Substitutions in a minibinder against phosphoribosyl pyrophosphate synthetase

The target is phosphoribosyl pyrophosphate synthetase.

Target sequence: MLWLKVLKSLRDYLHAADIADQVILGGYKPSDVRPDENGKGLIFIQRDRERPAGDDLVQDMRVQISVDAWVQSSSKDLTKGYEAIARLEGALMDALRRYEQETVYIADRVQLMRVRIVETGGDGDSVRPLVGSRTSLEIIVYEET

Starting binder sequence: GLTPREEKIYILAILFANNYIKIHPGKMDPKEVYRKALNYVLDIYDATEEEKKILREELEKYI

Folding the sequences together gives this model.
């Protein structure tokens, strides 16, 4: 499945970038969100949907992905959680830009064409001590025959 | 030269076009394939008008 190759490629790249304590593929429950206090945080990667696109020349696959980042801070200074998630978000943005720039093939005959950051949103109703954010991506790939 | 972003767009366009020509020999004029491939990659990158101008001019020098 082409979309799974995309998720695995992204997971492997973000894991190697060492920006979080764990980078996990798949849907998760709230009880799964257990980042270490003062750790680098957790990243979860999920497929939202995929669609083929293009024309008679180009048929590509566009995978919509959510990248959820979570940190934990029990500090009485509430800004410490925001500082932690901002640091993880910044590291994530940098890693995504490098991933797009450096990667031509994600698998045999599968080209990485584009990593578009659609939006990043903070969790406005985060339940202390957890602070989360979601980055929505569109990753475009092309499979050569 | 080209910026890193412009270089990525150009390389992707060339790789795509080369593969298309190989797989579909004679289906389309090779120059047309390169032009269409570049336009496709420019579009998915939301390229600026300046980037489009620079890369289209660069392509025409070599095809």

All structures and effects on binding described here are computational predictions, not measurements.

Candidate 1 carries the binder substitution D43E and leaves predicted affinity about the same. On the binder's second helix, Asp43 only grazes target Arg116, and the longer glutamate does no more. The starting design remains the incumbent, the best design so far, on which each candidate is built and against which it is judged.

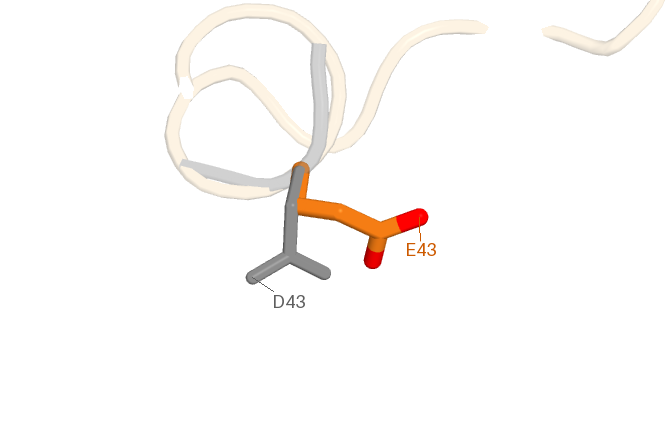
D43E, with the old side chain gray and the new one orange; target residues, blue in other close-ups, are too distant to be drawn. Dashes in these pictures mark polar contacts in a single prediction; only those that persist from model to model count as bonds in the text.

Candidate 2 combines K8M and I23Q, both on the first helix, and is predicted to weaken binding greatly. In the incumbent, Lys8 hydrogen-bonds to the backbone of target Glu100 and Thr103, while Ile23 rests against target Thr145. Methionine cannot donate those bonds, but the candidate cannot be placed reliably on the target, and neither substitution can be singled out.

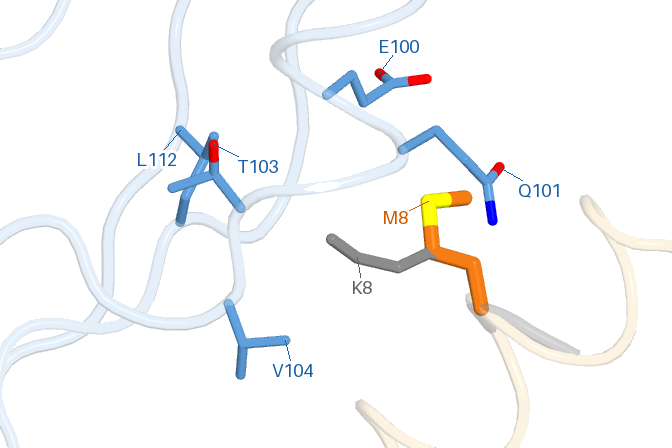
K8M overlaid on the incumbent's pose, with target Glu100, Gln101, Thr103, Val104 and Leu112.

Candidate 3, F16M, is predicted to strengthen binding. Phe16, on the first helix, lies against target Leu57, Val58 and Tyr142. Methionine keeps the latter two and exchanges Leu57 for target Met113, while binder Asn19 gains a hydrogen bond to target Tyr142. A flexible chain may fit this surface more easily than a rigid ring. This candidate becomes the incumbent.

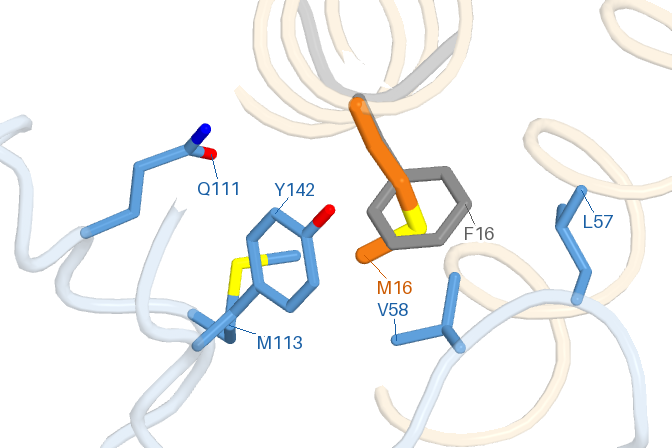
F16M, with target Leu57, Val58, Gln111, Met113 and Tyr142.

With V41Q, candidate 4, predicted affinity falls sharply. Either side chain at this second-helix position only brushes target Met113. Elsewhere, binder Pro4 loses its backbone hydrogen bond to target Gln101, while binder Lys8 and Leu12 gain contacts. These mixed changes do not explain so large a loss.

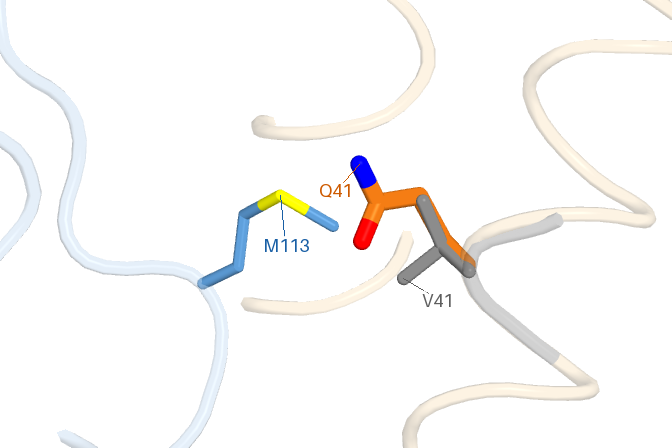
V41Q beside target Met113.

Candidate 5, Y40R, is expected to be a weaker binder. Tyr40, on the second helix, sits against target Val58 and Asp60 and hydrogen-bonds to the latter. Arginine keeps the Val58 contact and forms a salt bridge with Asp60, but also approaches target Arg62. Repulsion between the two arginines may outweigh the new ion pair.

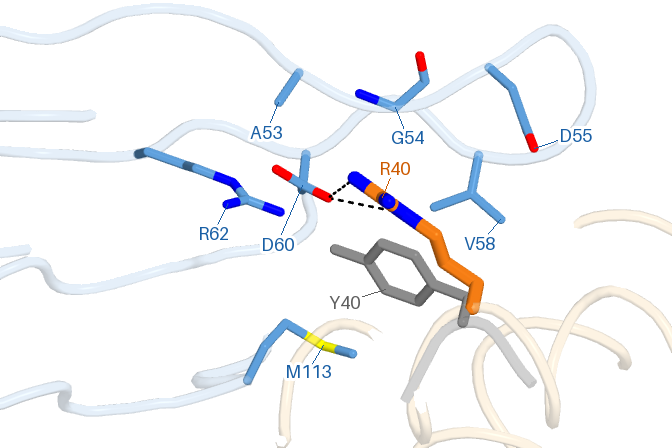
Y40R among target residues including Val58, Asp60, Arg62 and Met113.

Candidate 6 pairs N19L with I44V and is computed to be highly unfavorable. Leu19 still touches target Glu144 but cannot make asparagine's hydrogen bond to target Tyr142. On the second helix, Val44 retains the backbone hydrogen bonds to target Arg114 and Arg116, yet leans on Arg114 instead of target Met113 and Ile140. The missing bond, the reduced hydrophobic contact or both could be responsible.

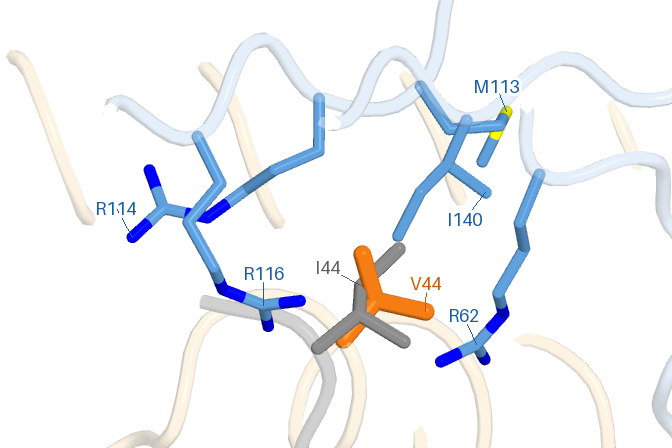
I44V, with target Arg62, Met113, Arg114, Arg116 and Ile140.

For candidate 7, L15I with Y45F, the predicted effect is strongly negative. On the first helix, Ile15 keeps leucine's contact with target Gln111 and adds target Glu144. At the end of the second helix, Phe45 stays against target Met113 and Arg114, but lacks tyrosine's hydrogen bond to the Met113 backbone and its contact with target Glu100. This pair alone cannot apportion the loss.

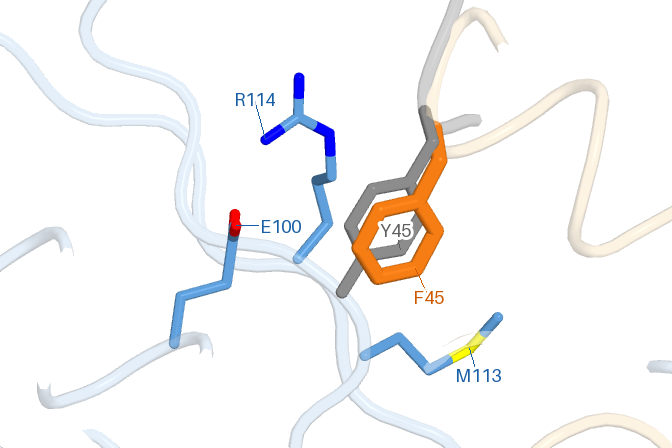
Y45F in candidate 7, with target Glu100, Met113 and Arg114.

Candidate 8 carries Y45F alone and is predicted to weaken binding greatly. The ring still meets target Glu100, Met113 and Arg114, but without its hydroxyl it cannot bond to the Met113 backbone. Among other shifts, binder Ile44 leaves target Met113 and binder Pro4 loses its bond to target Gln101. The hydroxyl probably anchors this end of the helix to the target strand in a way that ring packing cannot.

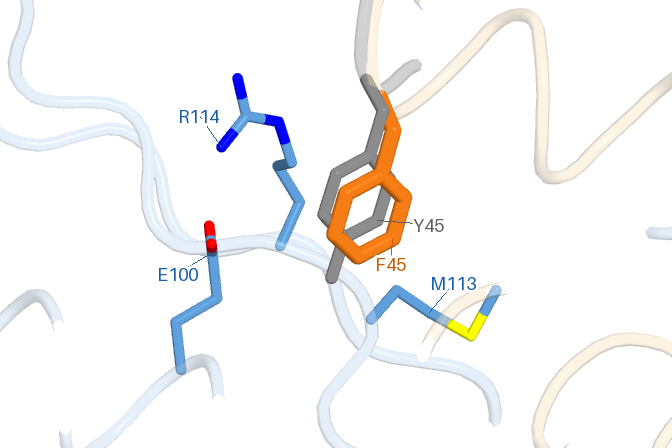
Y45F in candidate 8, with target Glu100, Met113 and Arg114.

Predicted affinity falls with L15I alone, candidate 9. Isoleucine preserves the contact with target Gln111 and adds one with target Tyr105, so the contacts offer no clear cause. Its β-branched side chain may suit the helix less well than leucine. Each substitution in candidate 7 is thus computed to be unfavorable by itself, Y45F more so.

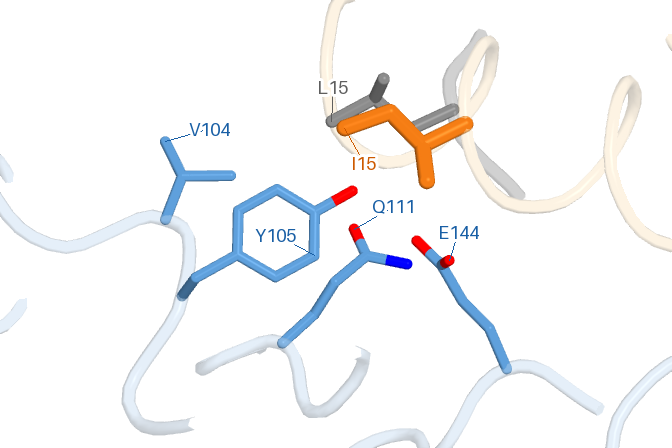
L15I, with target Val104, Tyr105, Gln111 and Glu144.

Candidate 10, with K8E and N19Q, is expected to be a much weaker binder. Its position on the target is uncertain, so only the old contacts are informative. Glutamate cannot replace Lys8 as a donor to the backbone of target Glu100 and Thr103, and glutamine's extra length might disturb the bond from Asn19 to target Tyr142. Their separate effects are unresolved.

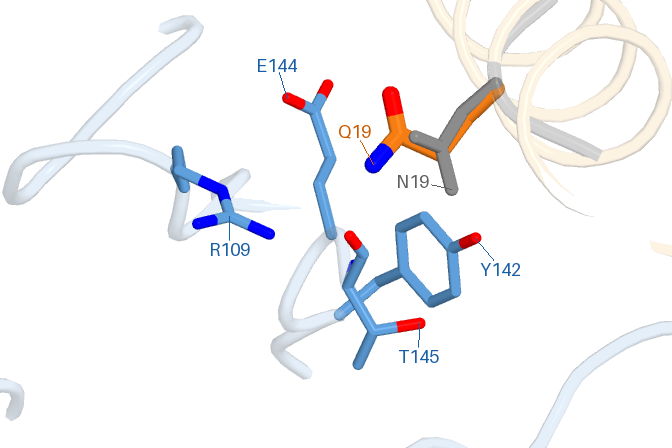
N19Q overlaid on the incumbent's pose, with target Arg109, Tyr142, Glu144 and Thr145.

Candidate 11, M16N, is computed to be roughly neutral. Asparagine remains against target Val58 and Tyr142, gives up target Met113 and hydrogen-bonds to target Gln111, while binder Tyr40 picks up contact with Met113. The gains may balance the losses, suggesting that this position need not be hydrophobic. The incumbent keeps Met16.

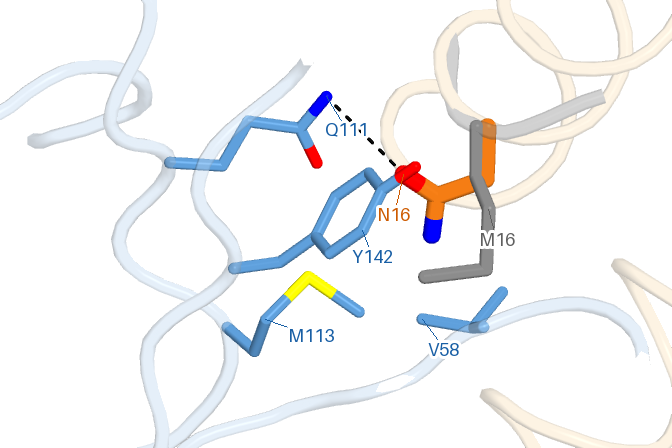
M16N, with target Val58, Gln111, Met113 and Tyr142.

Y45T, in candidate 12, has a large negative predicted effect. Threonine touches only target Arg114, losing tyrosine's contacts with target Glu100 and Met113 and the bond to the Met113 backbone. A hydroxyl is apparently of little use here without the long aromatic side chain that positions it.

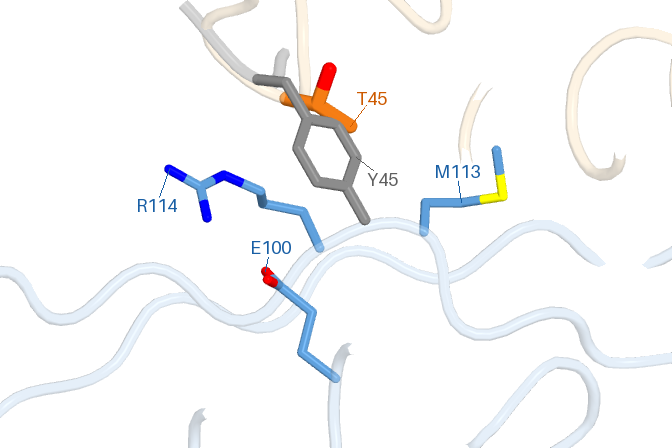
Y45T, with target Glu100, Met113 and Arg114.

Candidate 13 joins L15I to V33I and is predicted to weaken binding. Ile15 again touches target Tyr105 as well as Gln111, and position 33, on the second helix, only skims target Leu57 with either side chain. The result resembles that of L15I alone, with no sign that V33I compensates.

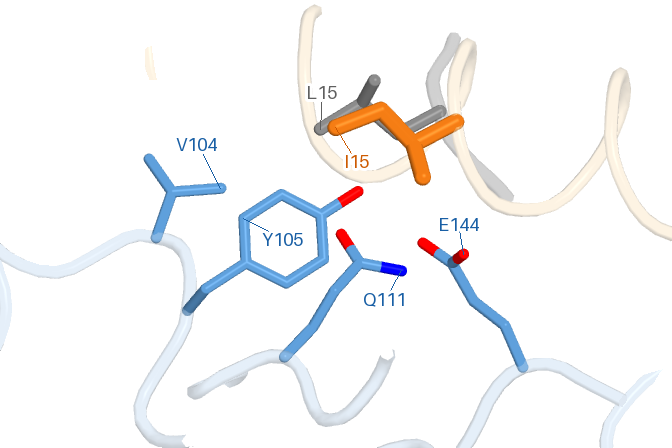
L15I in candidate 13, with target Val104, Tyr105, Gln111 and Glu144.

Candidate 14, V41S, is computed to be very unfavorable. Serine loses even valine's marginal contact with target Met113, and the binder shifts on the target. Binder Leu15 and Met16 find new partners, but the hydrogen bonds from Pro4 to target Gln101 and from Lys8 to target Glu100 disappear. Since both polar replacements fare poorly, Val41 may provide hydrophobic support that holds the binder's helices in their binding arrangement.

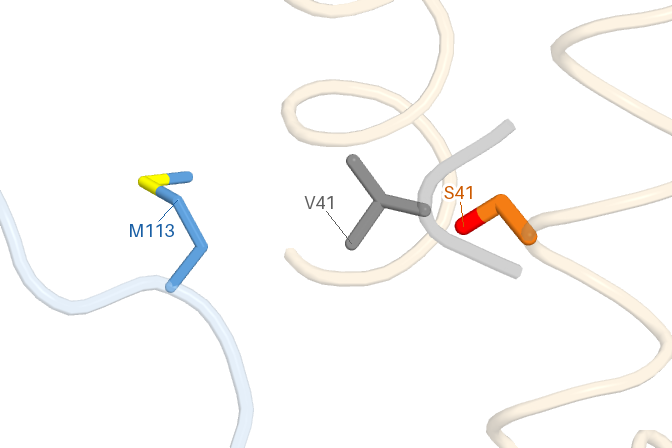
V41S, shown with target Met113.

In candidate 15, which carries I23R and A37F, predicted affinity rises. Ala37, on the second helix, scarcely reaches target Leu57, whereas phenylalanine lies against both Leu57 and Val58 of that target loop. Arg23 keeps isoleucine's contact with target Thr145 and adds a hydrogen bond to its backbone, although it nears the like-charged target Arg109. Binder Met16 loses target Val58, and binder Asn19 its bond to target Tyr142. Fuller coverage of the hydrophobic loop, the new bond or both may outweigh these costs. Both substitutions join F16M in the new incumbent.

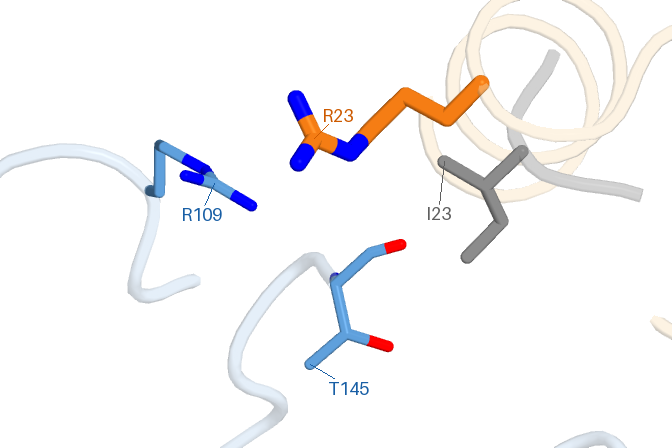
I23R, with target Arg109 and Thr145.

Candidate 16, P4M with K8M, is expected to be a weaker binder. Neither methionine keeps a lasting contact with the target, so the first helix loses its hydrogen bonds to target Glu100, Gln101 and Thr103. Binder Arg23 and Phe37 gain contacts with target Tyr142, apparently too little to compensate. The cost cannot be assigned to one substitution.

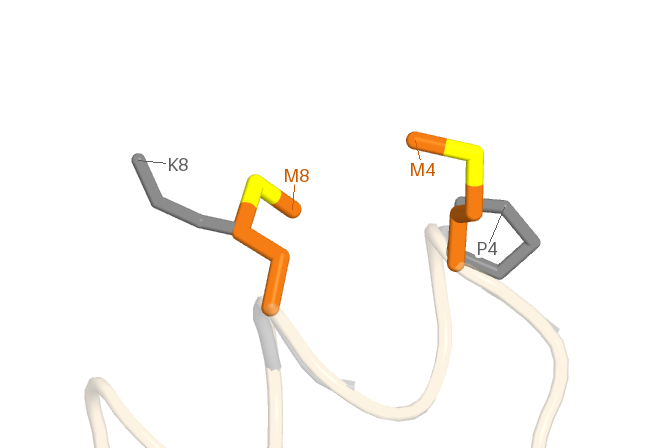
P4M and K8M, with the old binder overlaid on the new pose and no target residue near enough to be drawn.

Predicted affinity falls steeply for candidate 17, which combines K8L and Y20V. No dependable binding arrangement emerges. Leucine cannot reproduce the bonds from Lys8 to the target backbone, and valine is much shorter than Tyr20, which reaches from the first helix to target Leu57. Either change could contribute.

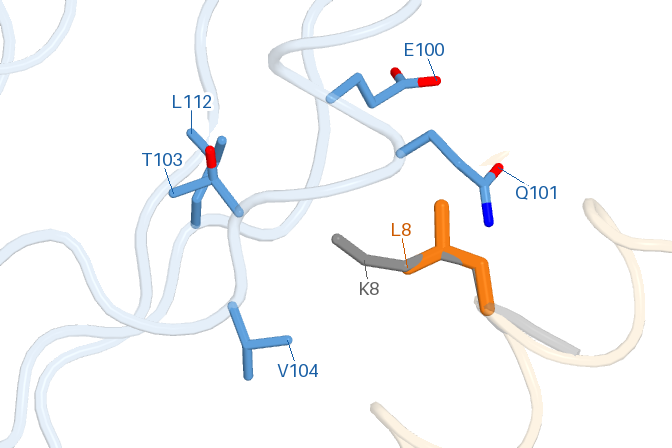
K8L overlaid on the incumbent's pose, with target Glu100, Gln101, Thr103, Val104 and Leu112.

Candidate 18 isolates Y20V, and the predicted effect is negative. Where tyrosine rests on target Leu57, valine makes only glancing contact with it and with target Tyr142, probably leaving the hydrophobic loop less well covered. The loss is smaller than in candidate 17, which implies that K8L adds a cost there.

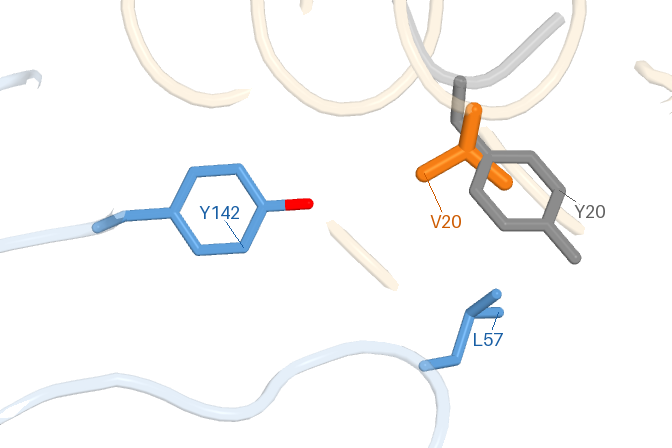
Y20V, with target Leu57 and Tyr142.

Candidate 19, Y45V, is predicted to weaken binding severely. Valine hardly reaches target Met113 and Arg114, and loses both the contact with target Glu100 and the bond to the Met113 backbone. Phenylalanine, threonine and valine all forfeit that bond, making it a likely common cause.

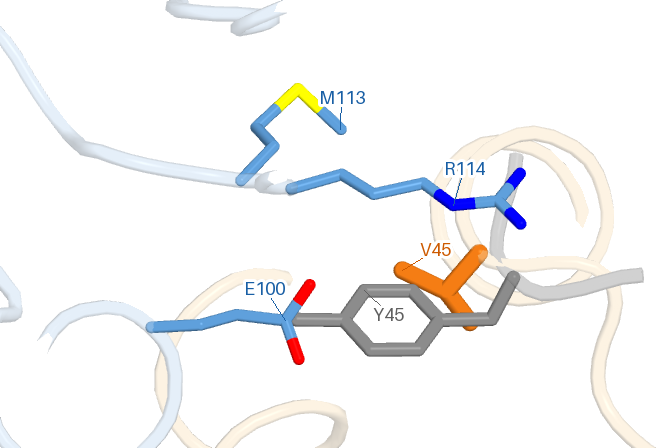
Y45V, with target Glu100, Met113 and Arg114.

The best design overall is candidate 15, which carries F16M, I23R and A37F. Its interface is modelled with confidence, and it is expected to be a much stronger binder than the starting design.

Final binder sequence: GLTPREEKIYILAILMANNYIKRHPGKMDPKEVYRKFLNYVLDIYDATEEEKKILREELEKYI

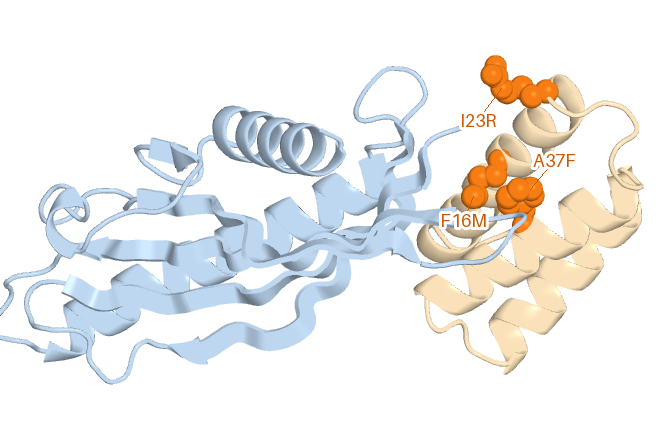
The final complex, with the target pale blue, the binder pale orange and the side chains introduced by F16M, I23R and A37F as orange spheres.

The predictions favor a binder that covers target Met113 and the target's Leu57–Val58 loop while hydrogen-bonding to the target backbone. The clearest requirement is tyrosine at binder position 45, whose ring lies against target Glu100, Met113 and Arg114 and whose hydroxyl reaches the Met113 backbone. Lys8 appears to supply another anchor, at target Glu100 and Thr103, although it is only ever replaced alongside another residue. The same caution applies to Ile44, which covers target Met113 and Ile140.

Around the hydrophobic loop, the predictions favor aromatic side chains on the binder: Tyr20, Tyr40 with its bond to target Asp60, and Phe37, whose benefit is seen only together with Arg23 near target Thr145. Binder position 16 does better with methionine than phenylalanine and accepts asparagine about equally well. Changes to avoid in the binder are shortening Tyr45 or removing its hydroxyl, nonpolar or acidic residues at position 8, arginine at 40 beside target Arg62, valine at 20, isoleucine at 15, and polar replacements for Val41, which seems to matter despite its slight contact with the target.